# Mutating a minibinder against a Lactobacillaceae cupin domain-containing protein

The target was a cupin domain-containing protein from Lactobacillaceae.

Target sequence: MKLNSKKILTPYGEVSSYLLSDSFNLAVGTSKLDSGKKQKLMHKYSNELVYCLEGKFLIQIGNDQEEVIKGEFILVPKNTEYVIYNDGFTQACVLYIAYPKAPTPDKGHLYKEI

Starting binder sequence: SARERSERQLEAFLDQIEREGDASLREAARELLEEFREGASKPSVSDDPDAHERLVQRVLERYR

Modelled complex:
């Protein structure tokens, strides 16, 4: 059985959001972060755990900046602005898992001016 | 170390789920993430352009 995904183009690449049952209070998907892209975001409703599947990226949360490489986790707290930056030469790919899921599948992400 | 920091991030996420009253979901989230971690470590991933998509499909099928 194959799960359907909804592909969404973003300023930095794409997101593939997967459909899970309504009773499962996690949102899961993948995101591709294009080389050289920088974006400020906020997840209003969800704490989001990000797992790097391929490549690497920089993430700034508050005053802290971290490098996240393949095999590493980073937790983004809800209602917290953050900046992602793929300063590498190849596309990065991440898995994200968000808790709780947003009230609707298309809510929770705010793209902000840097 | 970066590995220790990464593990603390995972545990903090799982602790937030439990703190908010979803202890059974904490276990489900841990199992899901361990399956992703195990699958992503397999040697065959680098040879197949669809490997990440198939990994995600395989793991998520359990949670439909």
């Amino acid at each position: 059985m194959k799960l359907n995904s909804k592909k969404i183009l973003t300023p930095y690449g794409e997101v593939s959001s997967y459909l899970l049952s309504d009773s499962f209070n996690l949102a899961v998907g993948t995101s591709k972060l294009d080389s050289g892209k920088k974006q400020k975001l906020m997840h209003k409703y969800s704490n989001e755990l990000v797992y790097c599947l391929e490549g690497k990226f920089l993430i700034q949360i508050g005053n802290d900046q971290e490098e996240v490489i393949k095999g590493e986790f980073i937790l983004v707290p809800k209602n917290t602005e953050y900046v992602i930056y793929n300063d590498g030469f190849t596309q990065a790919c991440v898995l994200y898992i968000a808790y709780p899921k947003a009230p609707t599948p298309d809510k929770g992400h705010l793209y902000k001016e840097i | 170390s970066a590995r220790e920091r990464s593990e603390r991030q995972l545990e903090a996420f799982l602790d937030q789920i439990e703190r908010e009253g979803d202890a059974s979901l904490r276990e489900a989230a841990r199992e899901l993430l361990e399956e992703f971690r195990e699958g992503a470590s397999k040697p065959s991933v680098s040879d197949d352009p669809d490997a990440h998509e198939r990994l995600v499909q395989r793991v998520l099928e359990r949670y439909r």

All structures and changes in binding described here were computed, not measured.

## Round 1: F13M

When F13M was introduced, the predicted complex was far weaker. In the starting design, F13 on binder helix 1 lay against target N47, L49, L75, I97 and Y99. With methionine, no reliable binding arrangement emerged, so its contacts could not be read. A flexible chain probably filled this largely hydrophobic patch less well than a broad ring. The starting design remained the template, the best design so far and the basis for the next mutation.

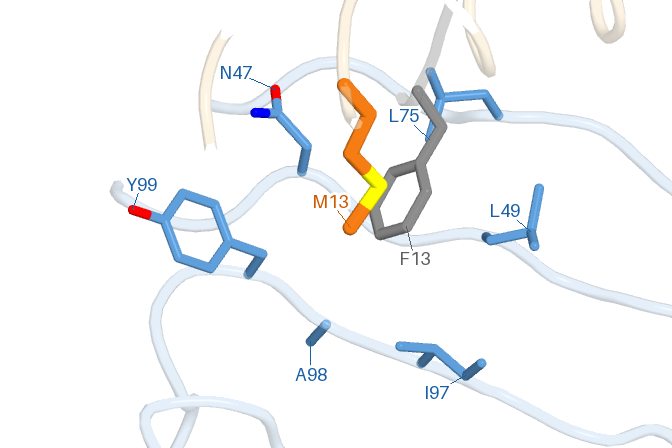
F13M near target N47, L49, L75, I97, A98 and Y99, with the old side chain gray, the new one orange and target residues blue. Throughout, dashed lines are the polar contacts of just the one model drawn; the text goes by what most predictions agree on, which may be fewer bonds.

## Round 2: Q9W

The binding prediction for Q9W was far below the template's. Q9, on helix 1, had rested along target F73, I74 and L75 and hydrogen-bonded to the L75 backbone. Tryptophan kept only a contact with L75. Its bulky ring apparently could not follow the target strand as the slender amide had, and new contacts from binder S6 and H52 did not compensate. Q9 stayed.

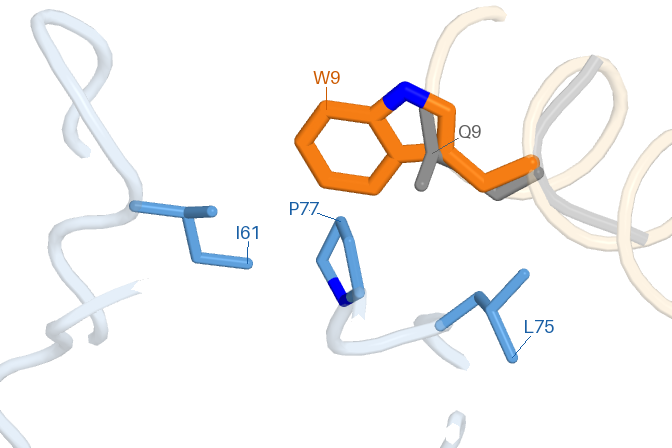
Q9W near target I61, L75 and P77, with the old binder overlaid on the new pose.

## Round 3: L10M

With L10M in place, the binder outperformed the template in the prediction. Leucine at this helix 1 position had touched only target F73, whereas methionine also reached L49. The longer, unbranched chain plausibly fitted better between these hydrophobic residues. Elsewhere, some packing was lost, but binder F13 gained target E48, binder L32 met target F24, and binder Y63 formed a backbone-to-backbone hydrogen bond with target S21. The L10M design became the template.

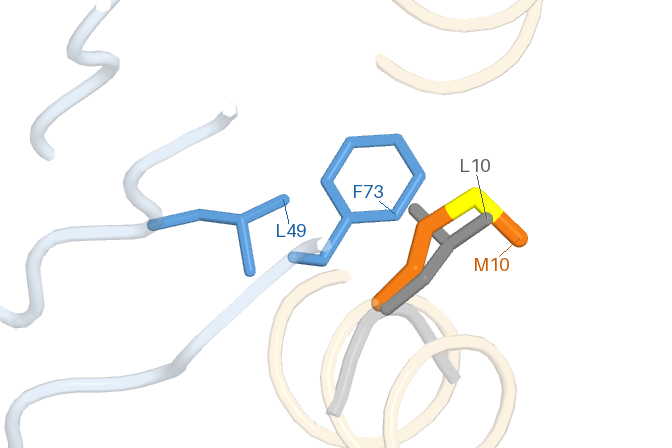
L10M with target L49 and F73.

## Round 4: L25F

The computed outcome of L25F was a less stable complex. On binder helix 2, leucine and phenylalanine both contacted target F24, N25, L26 and Y99, so the contacts did not explain the decline. The rigid ring may have fitted less comfortably against this loop-lined site. L25 was retained.

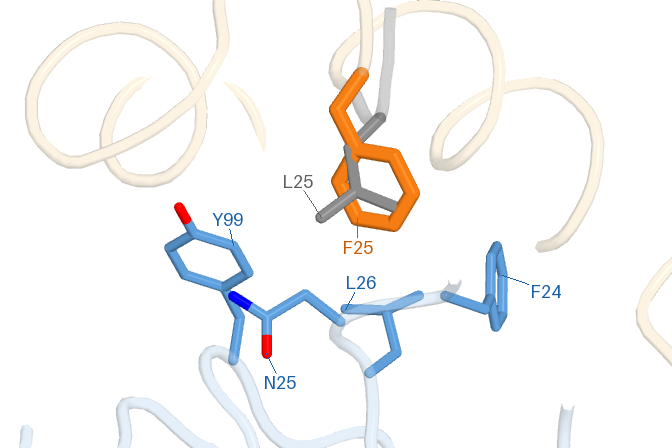
L25F with target F24, N25, L26 and Y99.

## Round 5: Q16M

For Q16M, binding was expected to hold about level. Q16, on helix 1, had hydrogen-bonded to target N47. Methionine gave up that bond and instead leaned on target N47 and L75, while binder F13 lost touch with target E48. Nonpolar contact seemed to offset the lost polar one. The template was unchanged.

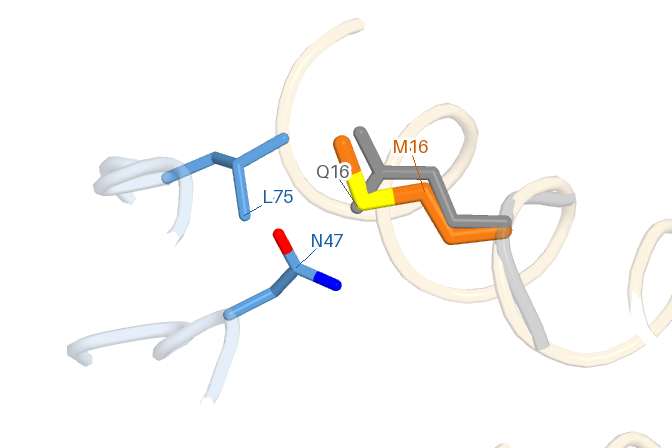
Q16M with target N47 and L75.

## Round 6: L32Y

When L32Y was applied, the modelled association weakened sharply. L32, on helix 2, had sat against target F24, and the tyrosine variant could not be placed on the target with confidence. A larger ring with a polar hydroxyl may have been hard to accommodate, though no dependable contacts were available to confirm this. Leucine stayed.

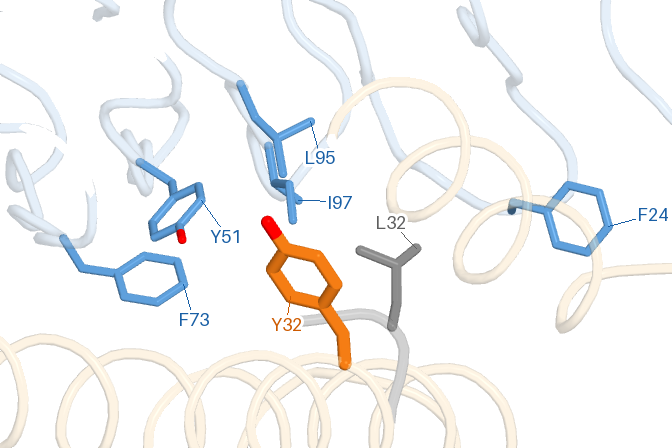
L32Y near target F24, Y51, F73, L95 and I97.

## Round 7: A12S

When A12S was introduced, the predicted complex was essentially no different. Alanine and serine at this helix 1 position both just grazed target L75, and the added hydroxyl found no target partner. Elsewhere, binder Q16 regained packing against target N47, and binder R64 lost a hydrogen bond to the target K2 backbone. The mutation was not carried forward.

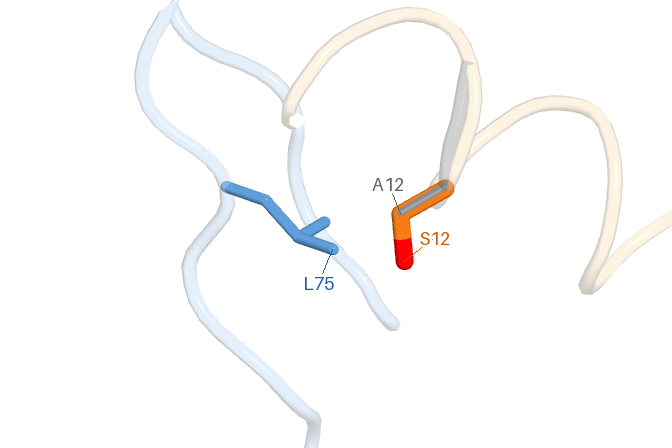
A12S with target L75.

## Round 8: Y63M

For Y63M, the prediction was weaker binding than the template's. Y63, in the binder's C-terminal loop, had lain against target F24 while its backbone bonded to that of target S21. Methionine kept the F24 contact but lost the bond. Hydrogen bonds from binder E53 to target Y18 and from binder R64 to the target M1 backbone also disappeared. The ring may have helped position this whole end of the binder. Y63 was kept.

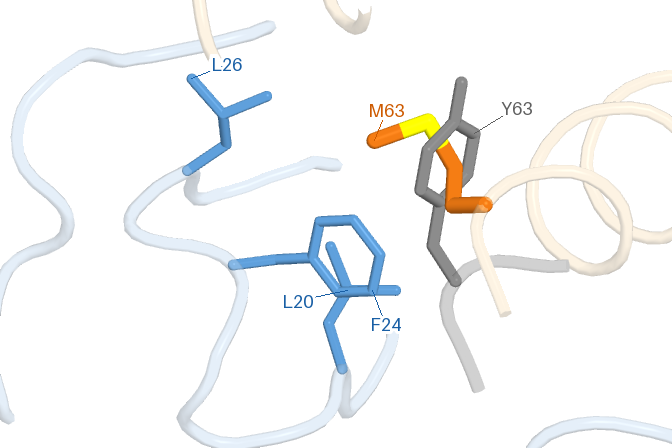
Y63M near target L20, F24 and L26.

## Round 9: S6A

With S6A in place, the binder was predicted to underperform the template by a wide margin. S6, on helix 1, had nestled against target E72 and hydrogen-bonded to the F73 backbone. Alanine, which lacks the hydroxyl, only brushed those residues. As with Q9, a polar side chain bonded to this strand's backbone appeared to be an important anchor. Serine remained.

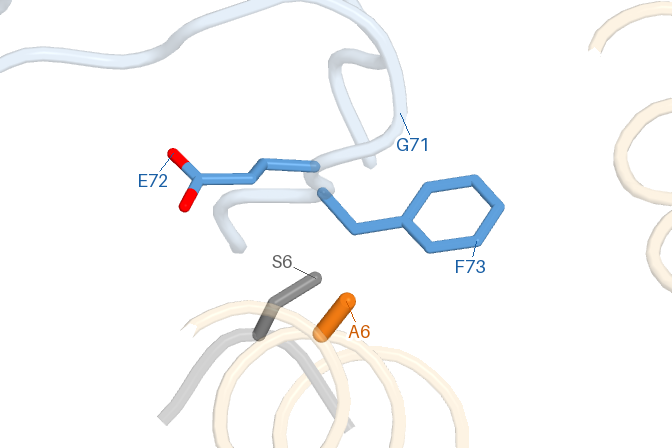
S6A near target G71, E72 and F73.

## Round 10: H52Y

In the model, H52Y left the stability of the complex about the same. H52, on helix 3, had contacted target L53, E54 and C93. Tyrosine lost C93 but kept the others, adding hydrogen bonds to E54 and the L53 backbone. Such bonds may bring little net benefit when they replace bonds to water. The template kept its histidine.

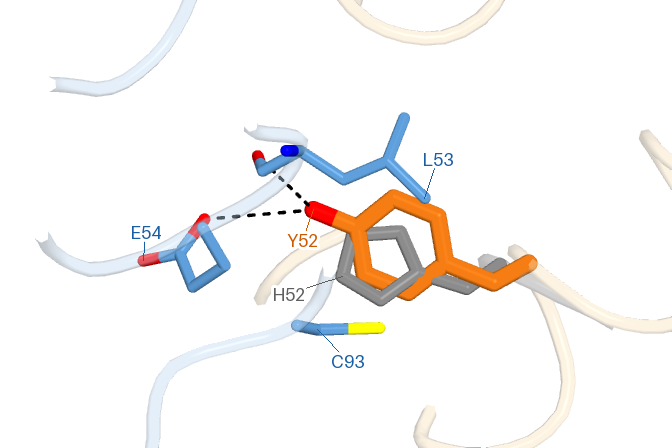
H52Y with target L53, E54 and C93.

## Round 11: R37F

For R37F, binding was expected to fall steeply. R37, on helix 2, had stretched across target Y51 and F73, but phenylalanine reached only F73. Helix 1 contacts shifted too, with binder S6 losing target E72, Q9 losing target F73 and M10 losing target L49. Arginine's long chain and flat, charged tip probably suited these aromatic residues better than a shorter, stiffer side chain. R37 was retained.

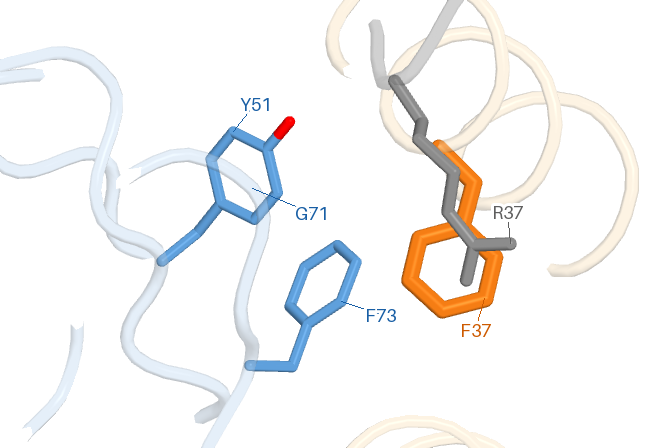
R37F near target Y51, G71 and F73.

## Round 12: F13M

When F13M was applied again, now alongside M10, the predicted interaction weakened greatly. This time the contacts could be read: methionine kept target N47, E48, L49, L75 and Y99 but no longer reached I97. Binder M10 also lost target L49, and binder R37 lost target Y51, although binder F36 picked up that residue. Both tests suggested that the patch needed the breadth of the ring. F13 stayed.

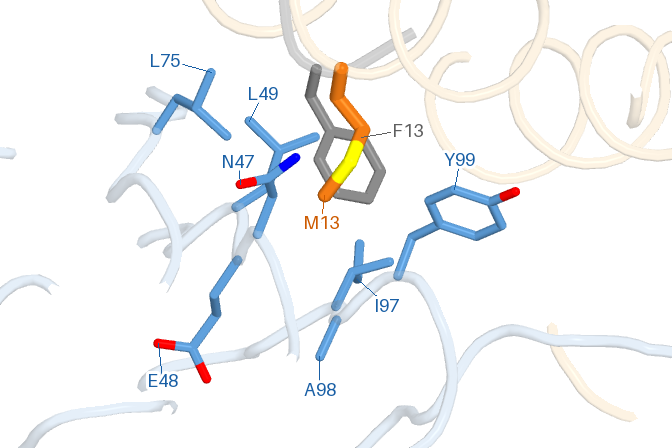
F13M near target N47, E48, L49, L75, I97, A98 and Y99.

## Round 13: I17Y

When I17Y was introduced, the computed complex was weaker. I17, on helix 1, had touched target Y99. Tyrosine kept that contact, extended to target F24 and L26, and hydrogen-bonded to the F24 backbone, while binder E20 gained a salt bridge to target K78. However, binder M10 lost target L49, E20 stopped packing against target Y99, and binder L25 lost target N25. The larger side chain may have won its contacts by displacing better ones. Isoleucine was kept.

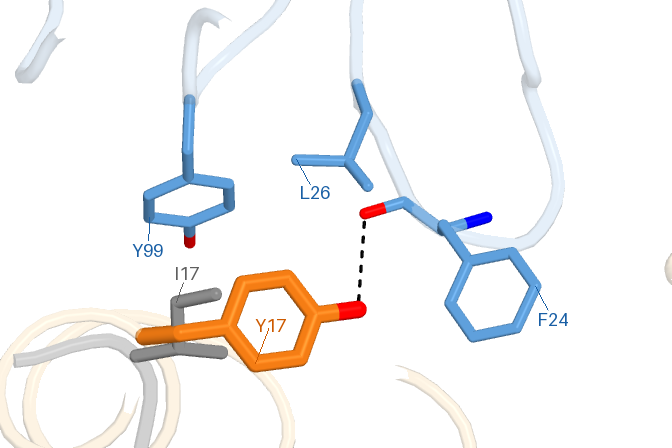
I17Y with target F24, L26 and Y99.

## Round 14: V56A

The prediction for V56A was improved binding relative to the template. Valine and alanine at this helix 3 position both touched target Y18. Elsewhere, binder Q16 and A28 regained packing against target N47 and F24, respectively, and binder R5 lost packing against target E66. These shifts did not clearly explain the gain. Alanine favors helices more than valine does, and its small size may have let the helix settle better. This design, carrying L10M and V56A, became the template.

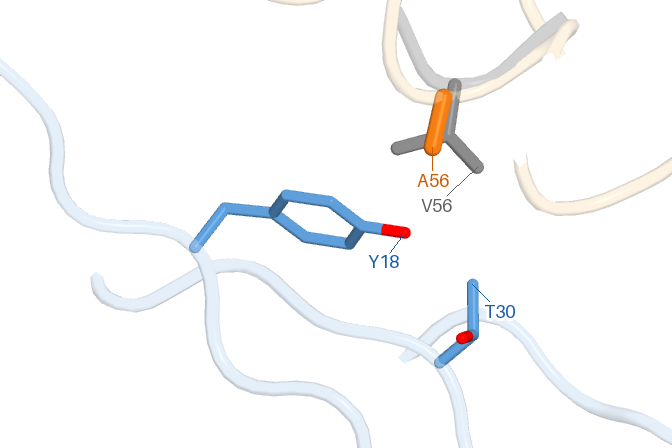
V56A near target Y18 and T30.

## Round 15: Q16L

With Q16L in place, the binder roughly matched the template's predicted binding. Like methionine earlier, leucine gave up the hydrogen bond to target N47 and rested against N47 and L75, and binder F13 again lost target E48. This helix 1 position seemed to accept either polar or nonpolar contact. Q16 remained.

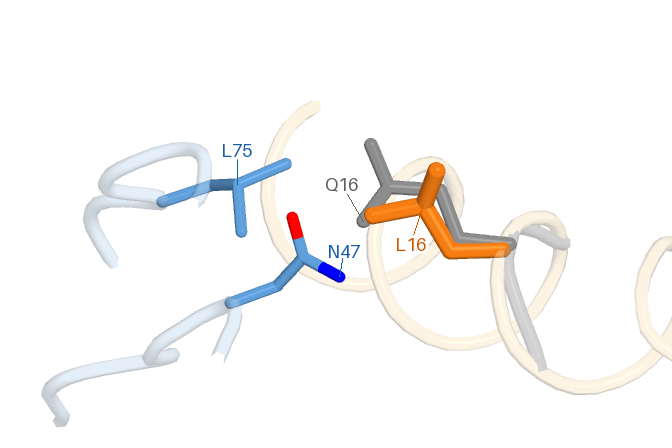
Q16L with target N47 and L75.

## Round 16: Q57R

The modelled outcome of Q57R was a complex of about equal stability. Q57, on helix 3, had lain against target K2 and L3 and hydrogen-bonded to the L3 backbone. Arginine preserved that bond and traded the packing for a contact with target Y18 and a hydrogen bond to target S5. The exchange appeared to be even, and the template did not change.

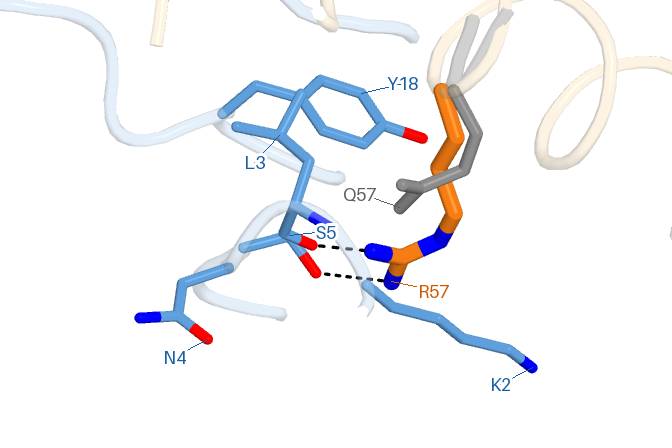
Q57R near target K2, L3, N4, S5 and Y18.

## Round 17: A2S

For A2S, binding was expected to hold roughly steady. A2, at the start of helix 1, had scarcely met target E72, whereas serine hydrogen-bonded to it. A bond at a helix end, probably exposed to water, may have been worth little. The mutation was not adopted.

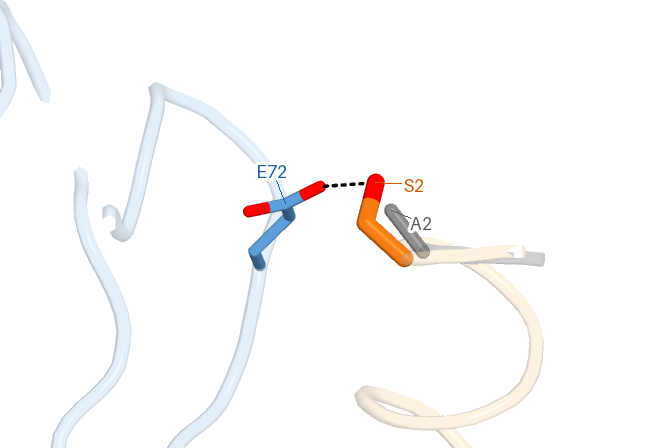
A2S with target E72.

## The resulting design

The best design overall came from round 14 and carried L10M and V56A. It was predicted to bind far better than the starting design, with a confidently modelled interface.

Final binder sequence: SARERSERQMEAFLDQIEREGDASLREAARELLEEFREGASKPSVSDDPDAHERLAQRVLERYR

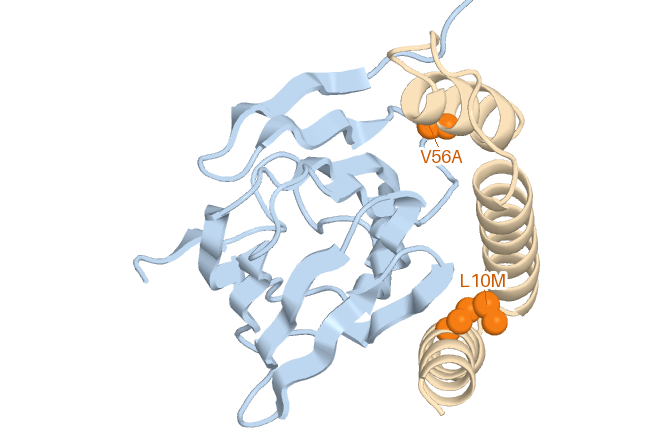
The whole final complex, with the target pale blue, the binder pale orange and side chains that differ from the start shown as orange spheres.

## What this target wants from a binder

The predictions favored a hydrophobic core flanked by precise polar anchors. On binder helix 1, that meant a broad ring at F13 over target L49, L75, I97 and Y99, and a flexible methionine at position 10 reaching target L49 and F73. Beside them, S6 and Q9 supplied hydrogen bonds to the target backbone at F73 and L75.

Around target F24 and Y99, the predictions preferred the aliphatic binder residues I17, L25 and L32 to the aromatic replacements tried. Farther along the binder, they favored the long R37 across target Y51 and F73, a small alanine at position 56 against target Y18, and the Y63 ring beside target F24. Binder positions 2, 12, 16, 52 and 57 tolerated the mutations tested, but new hydrogen bonds or nonpolar contacts there brought no predicted gain.

The changes to avoid, by these predictions, were removing the anchors to the target backbone, replacing the rings of F13 or Y63 with methionine, and putting bulky aromatic side chains at binder positions 9, 17, 25, 32 or 37.